A short stretch of exposed strand asks a binder for backbone hydrogen bonds, while the mostly nonpolar surface beside it asks for closely fitted side chains. Satisfying both at once is the problem posed by this site on the sulfur carrier protein ThiS from Vibrio caribbeanicus. Every structure and outcome described here is computed, and none comes from measurement.

The target sequence is: MTLEKHLSSRVSERVDNNTVNILLNGESRQVHQNSSLYTLVKQEKLIDRGVVIAINNQIIPHHQWEQKLMVEGDNISIFQAIAGG

The starting design, a 92-residue minibinder, is: SNLPSYFVVVYPFPNPGSGGALKIVRILLDAADYDDLDYDVLREFAEFFVRRLSKEERRIVIREIREKLKKVKNPKGRKYLEKVLKKVEKLQ

Backbone model:
């Protein structure tokens, strides 16, 4: 019974140490330290055609997504065209 | 019942009525200086957001596009700005 509480505390500390906080379309999000923008694209299951991404009001070209690391406080905007109708 | 073929998701959407659409349009227009973008996609987003501008905001955007056209060096970016300008002018 008491073992579960001790383990929960340790897991919480480890997660906090390995993440940075970003804003994604105005919502706070934690991402793993040293994650690239491309990793975010894959996690959000975005089609890399018809998507535009800006970090801190500056568009990041598609060919830079794999190299662009997200840092603490990044303000990320994703614009995606989705077929309607 | 016949809506546009697609819509843009900006998630979450910037605060309506606080100039959020204008801010997004400015980001999209500033991209005209980049060589390696898909300007057909950028134009579609720019045209989507200019429809959400007030009449006064559209006047601002028209002036800003015309000023950018004087300075833009990238031919594809120039064509992109010209197409957006035509669209905004038609909405007036």
């Amino acid at each position: 019974m008491t073992l579960e509480k001790h383990l929960s505390s340790r897991v919480s500390e480890r997660v906090d140490n390995n993440t940075v906080n970003i804003l994604l379309n105005g919502e706070s999000r934690q991402v793993h330290q040293n994650s690239s923008l491309y990793t975010l694209v894959k996690q959000e299951k975005l089609i890399d055609r018809g998507v535009v991404i800006a970090i801190n009001n500056q568009i990041i070209p598609h060919h830079q997504w794999e190299q662009k690391l997200m840092v603490e406080g990044d303000n990320i905007s994703i614009f995606q065209a989705i077929a309607g109708g | 019942s016949n809506l546009p073929s697609y819509f843009v998701v900006v998630y979450p959407f910037p605060n309506p009525g606080s100039g959020g659409a204008l801010k997004i349009v400015r980001i999209l227009l500033d991209a005209a200086d980049y060589d390696d973008l898909d300007y057909d996609v950028l134009r579609e987003f720019a045209e989507f957001f200019v429809r959400r501008l007030s009449k006064e905001e559209r006047r601002i955007v028209i002036r800003e596009i015309r000023e950018k056209l004087k300075k833009v060096k990238n031919p594809k970016g120039r064509k992109y700005l010209e197409k957006v300008l035509k669209k905004v002018e038609k909405l007036q």

Binder residues S5, F7 and V9 pair their backbones with target G84, I82 and Q80. The binder's first two helices and the loop between them cover the neighboring surface, including target V52, I59, P61 and F79. Each mutant is built on and compared with the baseline, the best design so far, and every swap is in the binder.

The V41T swap is computed to be unfavorable. In the baseline, V41 on the binder's second helix rests against target G50. Threonine keeps the shape but replaces a methyl with a hydroxyl, which may be costly to shield from water. That remains an inference, since the mutant cannot be placed reliably on the target.

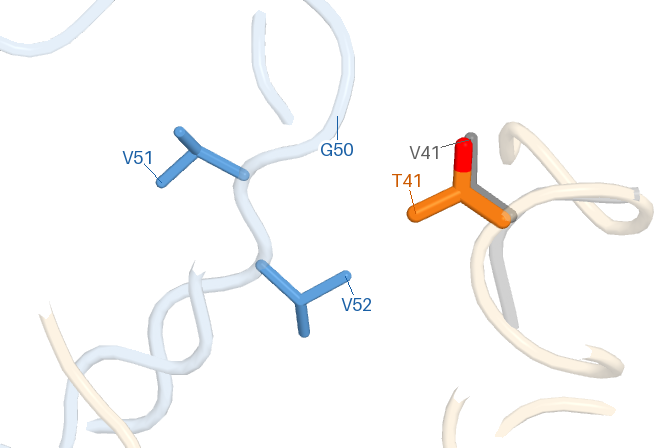
V41T is overlaid on the baseline pose near target G50, V51 and V52, with the old side chain gray, the new one orange and target residues blue. Throughout, dashed lines are the polar contacts of just the one model drawn; only those that persist from model to model count as bonds in the text.

With V10I, predicted binding is essentially unchanged, and the baseline keeps its valine. This residue lies just past the binder's first strand, against target F79. Isoleucine offers similar nonpolar chemistry with an extra carbon, but its position is uncertain and the added bulk brings no evident benefit.

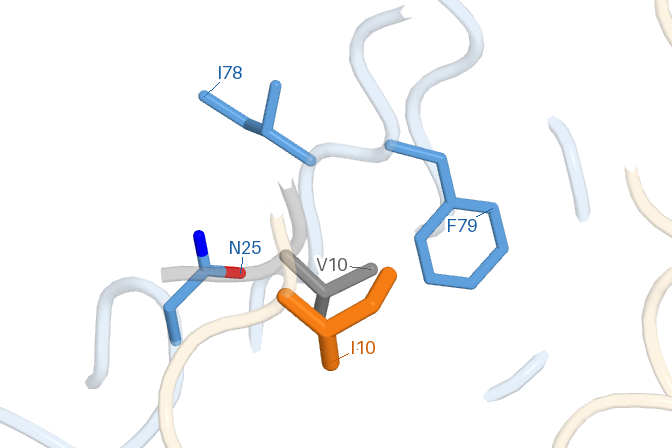
V10I is shown with target N25, I78 and F79.

The mutant combining F7L and L37W is a poorer predicted binder. Binder F7 pairs with the backbone of target I82 and leans on G84, while binder L37, in the loop between the helices, covers target I59 and P61. Losing the flat ring could loosen the strand, or tryptophan could crowd the loop. With both swaps present and no dependable structure, the cause stays open.

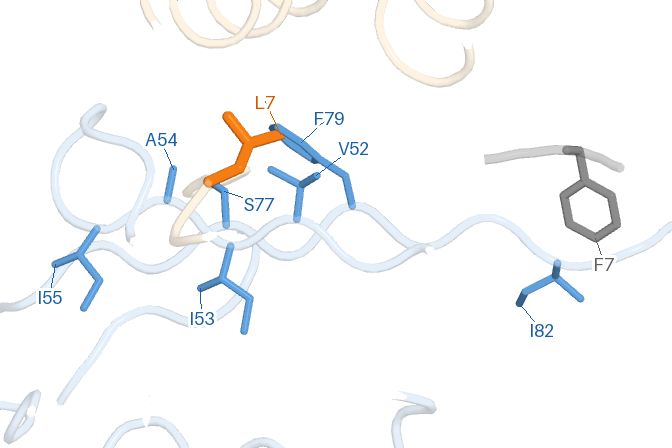
F7L is superposed on the baseline pose, with target residues including V52, A54, F79 and I82.

Computed binding goes down when S5N and Y11I are made together. These loop positions flank the binder's first strand: S5 forms a backbone hydrogen bond with target G84, and Y11 lies against target N25. Either swap might disturb how the strand approaches the target, but the modelled arrangement is too uncertain to show what happens to those contacts.

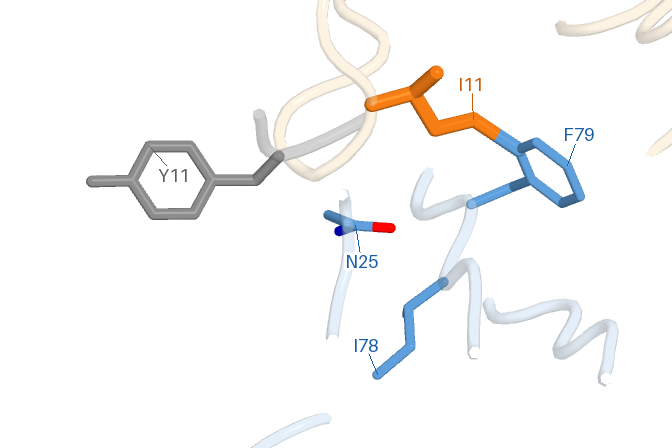
Y11I appears alongside target N25, I78 and F79.

Pairing V9A with F45D is predicted to diminish binding. On the binder's strand, V9 bonds to the backbone of target Q80 and touches I82. From the second helix, binder F45 spreads over target V52, F79, Q80 and A81. Aspartate would bring a charge onto this largely nonpolar patch, a plausible penalty, although the mutant's contacts are unresolved and the shorter side chain at position 9 may contribute.

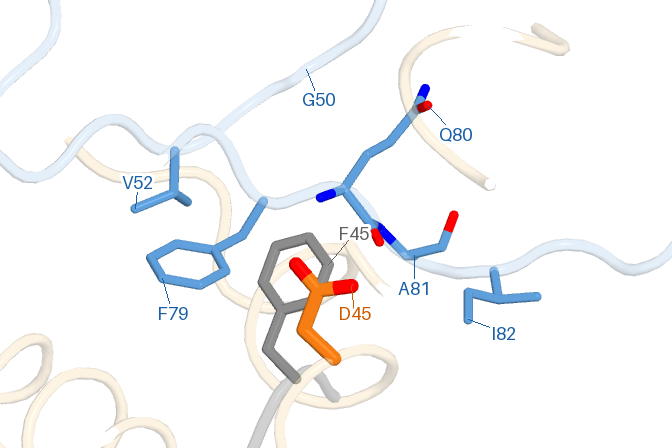
F45D is drawn with target residues including V52, F79, Q80 and A81.

Predicted binding is reduced by P12Y. Binder P12, in the loop after the first strand, makes no consistent target contact in this baseline, and the tyrosine has no trustworthy placement. The contacts therefore offer no explanation. Proline restricts backbone motion, so it may matter for the shape of the loop.

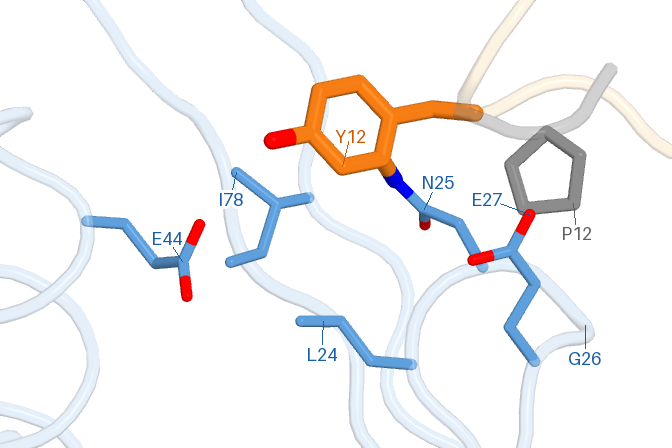
P12Y is shown with target residues including N25, E27, E44 and I78.

K23N gives a poorer predicted binder. The lysine, on the binder's first helix, only grazes target N57, and where the asparagine would sit is unclear. So faint a contact hardly accounts for the loss. Asparagine is a weaker helix former and removes a positive charge, and either change could matter.

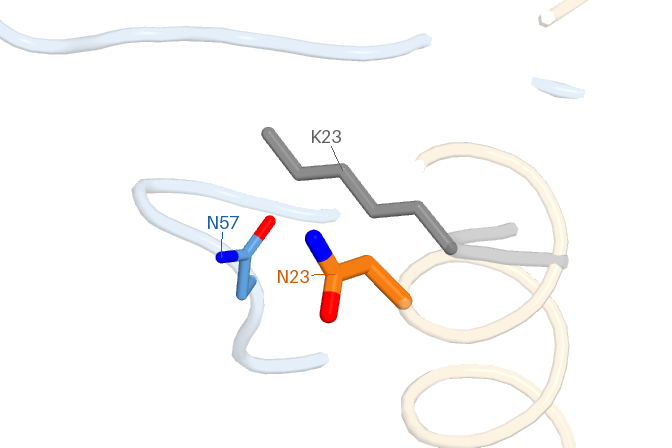
K23N is shown with target N57.

Together, Y6I and V41L are predicted to boost binding, and this mutant becomes the baseline. On the binder's strand, Y6 lies over target A81 and A83, whereas I6 only brushes A81 and I82. On the second helix, L41 retains the contact with target G50 and extends to V52. Leucine's longer reach onto a nonpolar neighbor is an attractive explanation, but neither swap is tested alone, so the gain belongs to the pair.

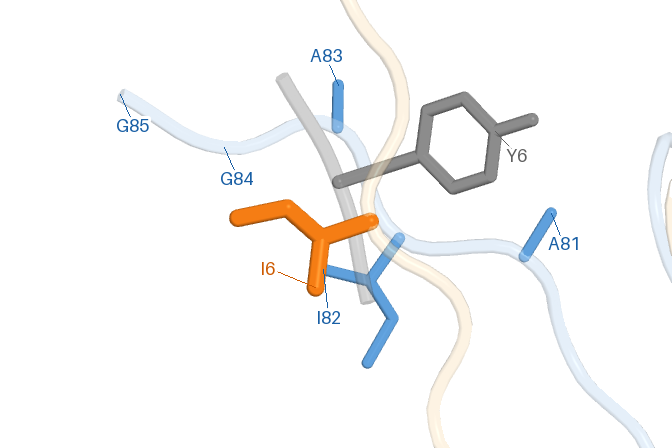
Y6I appears beside the target segment from A81 to G85.

The combination of V25A and F45M is computed to be favorable, and both swaps join the baseline. Position 25, on the binder's first helix, has no persistent target contact with either side chain. M45 covers the same target residues as the phenylalanine: V52, F79, Q80 and A81. Elsewhere, binder I27 gains contact with target F79, and binder L42 loses target V52. A flexible methionine, a smaller alanine or both may let the helices settle differently on this surface.

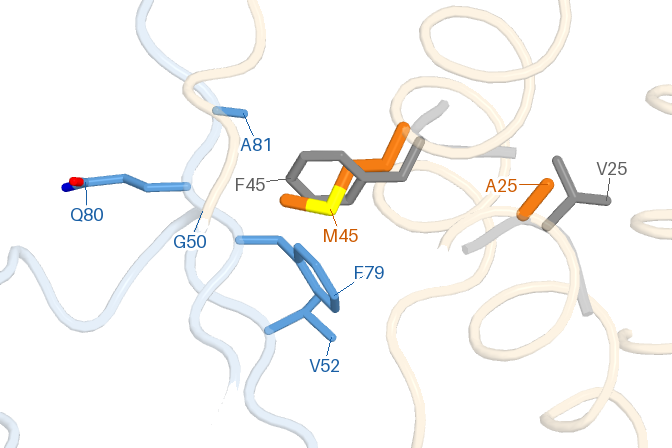
F45M and V25A are shown with target G50, V52, F79, Q80 and A81.

With F7R and A31L, computed binding goes down sharply. In the baseline, binder F7 lies along target I82 and G84, and the small loop residue A31 fits against target I59. Arginine trades an aromatic ring for a flexible, charged chain, while leucine may need more room than position 31 affords. No reliable complex emerges to distinguish these possibilities.

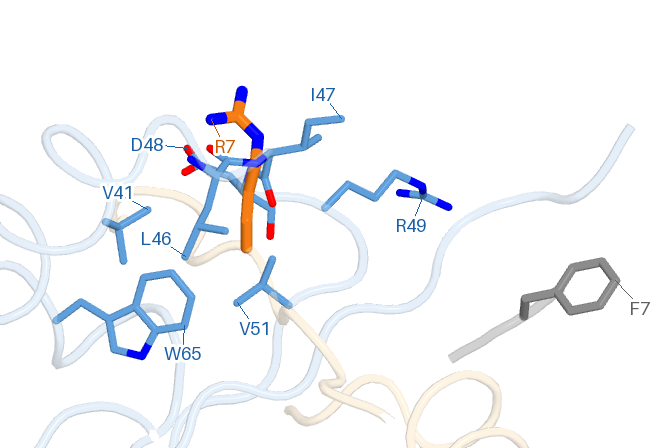
F7R is overlaid on the baseline pose, with target residues including L46, D48, R49 and W65.

P12S is computed to be unfavorable. In the current baseline, binder P12 touches target N25, and serine does the same. The mutant even adds packing between binder Y34 and target I59, and between binder L42 and target V52, so the contacts do not explain the decline. Since both tyrosine and serine fare worse here, proline's constraint on the loop is a likelier factor than side-chain size.

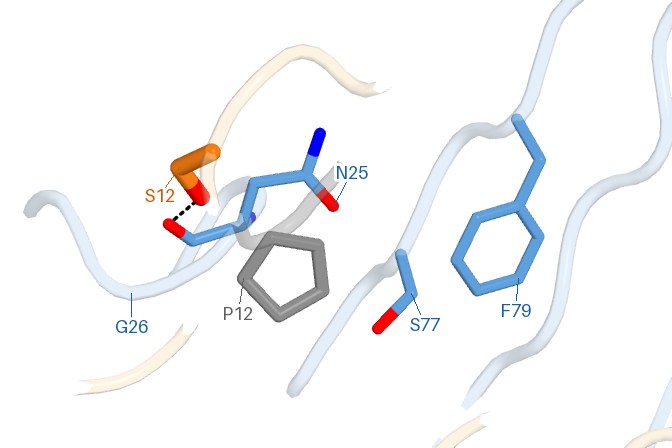
P12S is drawn with target N25, G26, S77 and F79.

The mutant carrying L28M and L41M is a far poorer predicted binder. Binder L28, on the first helix, lightly touches target V52, I59 and F79, while binder L41 sits on target G50 and V52. Both methionines remain nonpolar, though neither can be located with confidence. The result suggests that leucine's branched shape matters at one or both positions, and that hydrophobicity alone is insufficient.

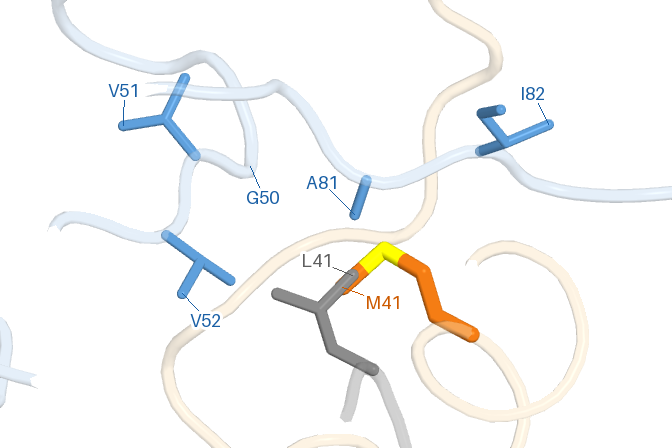
L41M is shown with target residues including G50, V52 and A81.

Y34D with L41I is predicted to diminish binding. In the binder's loop, Y34 skims target Q58 and I59, whereas D34 skims P61. I41 holds on to target G50 but loses V52, and binder I27 slips away from target F79. Isoleucine branches close to the backbone, like the original valine, and shows the same limited reach. This fits a preference for leucine, although the new charge at position 34 could also be responsible.

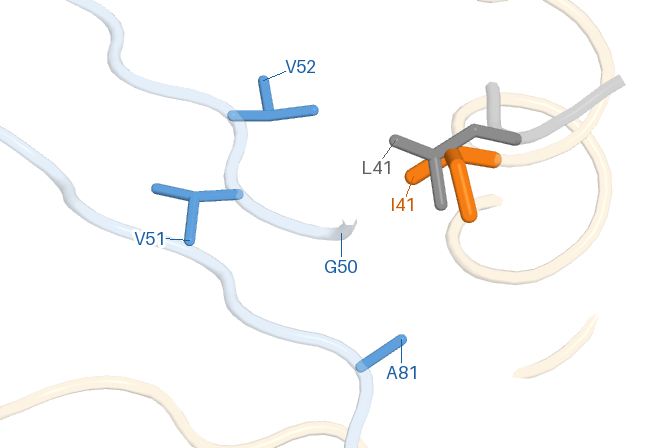
L41I appears with target G50, V51, V52 and A81.

Predicted binding is improved by V9R, which is carried into the baseline. Like valine, arginine at this strand position makes the backbone hydrogen bond with target Q80 and rests on I82, while binder P12 loses its contact with target N25. No new contact accounts for the gain. Arginine's long carbon stem may preserve the packing while its charged tip stays in water, but no salt bridge is seen.

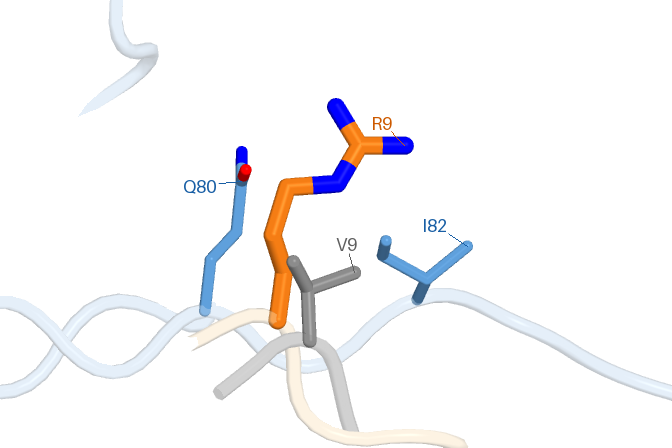
V9R is shown beside target Q80 and I82.

Y34Q leaves predicted binding about level, so tyrosine stays. In this baseline, binder Y34 hydrogen-bonds to the backbone of target I59 and lies against P61. Glutamine preserves the bond and gives up the P61 packing, while binder L42 regains target V52. These changes may offset each other, suggesting that a neutral hydrogen-bonding side chain can stand in for the ring.

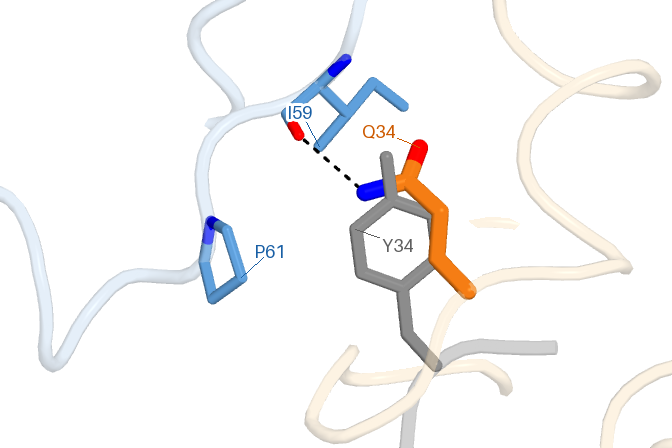
Y34Q is drawn with target I59 and P61.

When Y11I is combined with P14R, computed binding hardly moves, and neither swap is kept. Binder Y11 makes only glancing contact with target N25. I11 hydrogen-bonds through its backbone to target N25, pairs with the backbone of I78, and nestles against E44, L46 and I78. Farther along the binder's loop, R14 just reaches target E27, where proline has no lasting contact. The richer interface brings no net advantage, perhaps because rearranging the loop or losing its proline carries a cost.

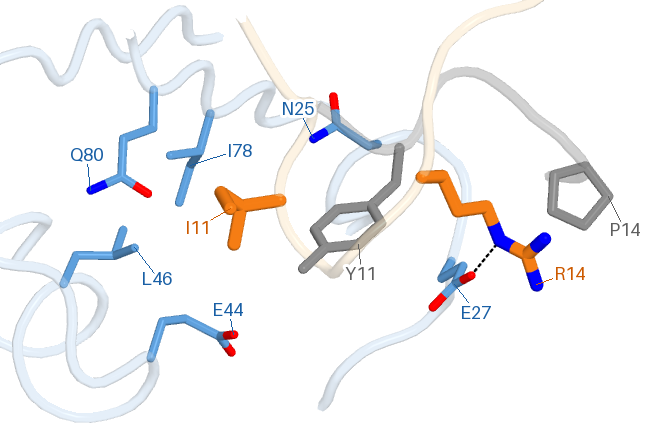
Y11I and P14R are shown with target N25, E27, E44, L46 and I78, with the baseline binder overlaid on the mutant's pose.

I27H is computed to be strongly unfavorable. From the binder's first helix, I27 spans target N57 and F79. Histidine substitutes a polar, planar ring for a branched hydrocarbon, which probably suits the surface of F79 poorly. The mutant's binding geometry is too uncertain to confirm this.

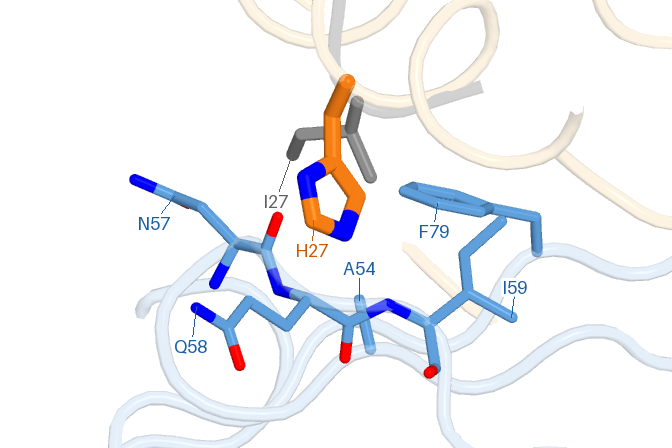
I27H is superposed on the baseline pose near target A54, N57, Q58, I59 and F79.

Predicted binding is greatly reduced by L28Y. Binder L28, on the same helix, also meets target F79. Tyrosine is larger, stiffer and tipped with a hydroxyl, so it may not fit between the helix and the target, although no credible placement is available. The steep loss in the earlier mutant containing L28M is consistent with a tight shape requirement here.

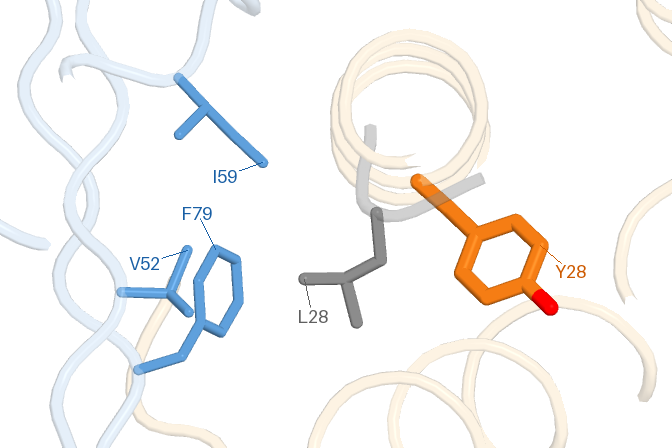
L28Y appears with target V52, I59 and F79.

The best design overall is the baseline established by V9R, which carries Y6I, V9R, V25A, V41L and F45M. It is a far better predicted binder than the starting design, and its interface is modelled with confidence.

Its sequence is: SNLPSIFVRVYPFPNPGSGGALKIARILLDAADYDDLDYDLLREMAEFFVRRLSKEERRIVIREIREKLKKVKNPKGRKYLEKVLKKVEKLQ

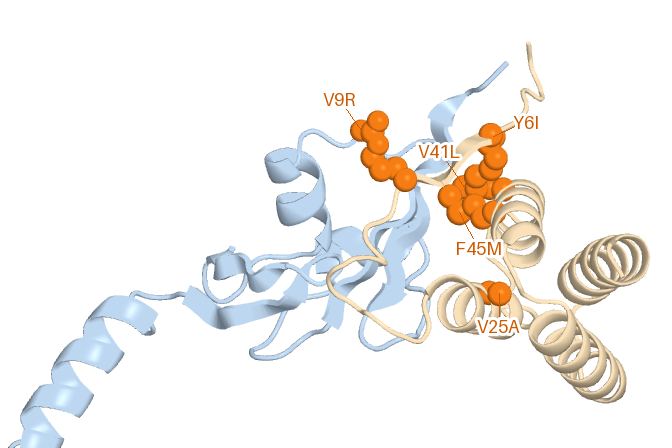
The whole final complex shows the target in pale blue and the binder in pale orange, with the side chains from Y6I, V9R, V25A, V41L and F45M as orange spheres.

Against this target, the predictions favor strand pairing backed by closely fitted nonpolar packing. Binder positions 5, 7 and 9 supply the backbone bonds to target G84, I82 and Q80. Arginine is preferred to valine at 9, and phenylalanine is the safer choice at 7, though its replacements are tested only alongside other swaps. Target F79 is the center of the packing, surrounded by binder V10, I24, I27, L28 and M45, with the clearest evidence for keeping isoleucine at 27 and leucine at 28. Leucine at binder position 41 reaches both G50 and V52 on the target, but its predicted benefit is shared with I6, just as that of M45 is shared with A25.

At the edge of the site, binder A31, Y34, L37 and L42 cover the patch formed by target I59 and P61, and binder D36 hydrogen-bonds to target H63. Position 34 accepts tyrosine or glutamine, both able to bond to the target backbone. The predictions also favor retaining binder P12 and K23 despite their sparse contacts. They argue against polar side chains at 27 and 41, a bulky ring at 28 and, less certainly, negative charge at 34 or 45. Added contacts alone are a poor reason to accept a swap, since they can accompany unchanged or reduced predicted binding.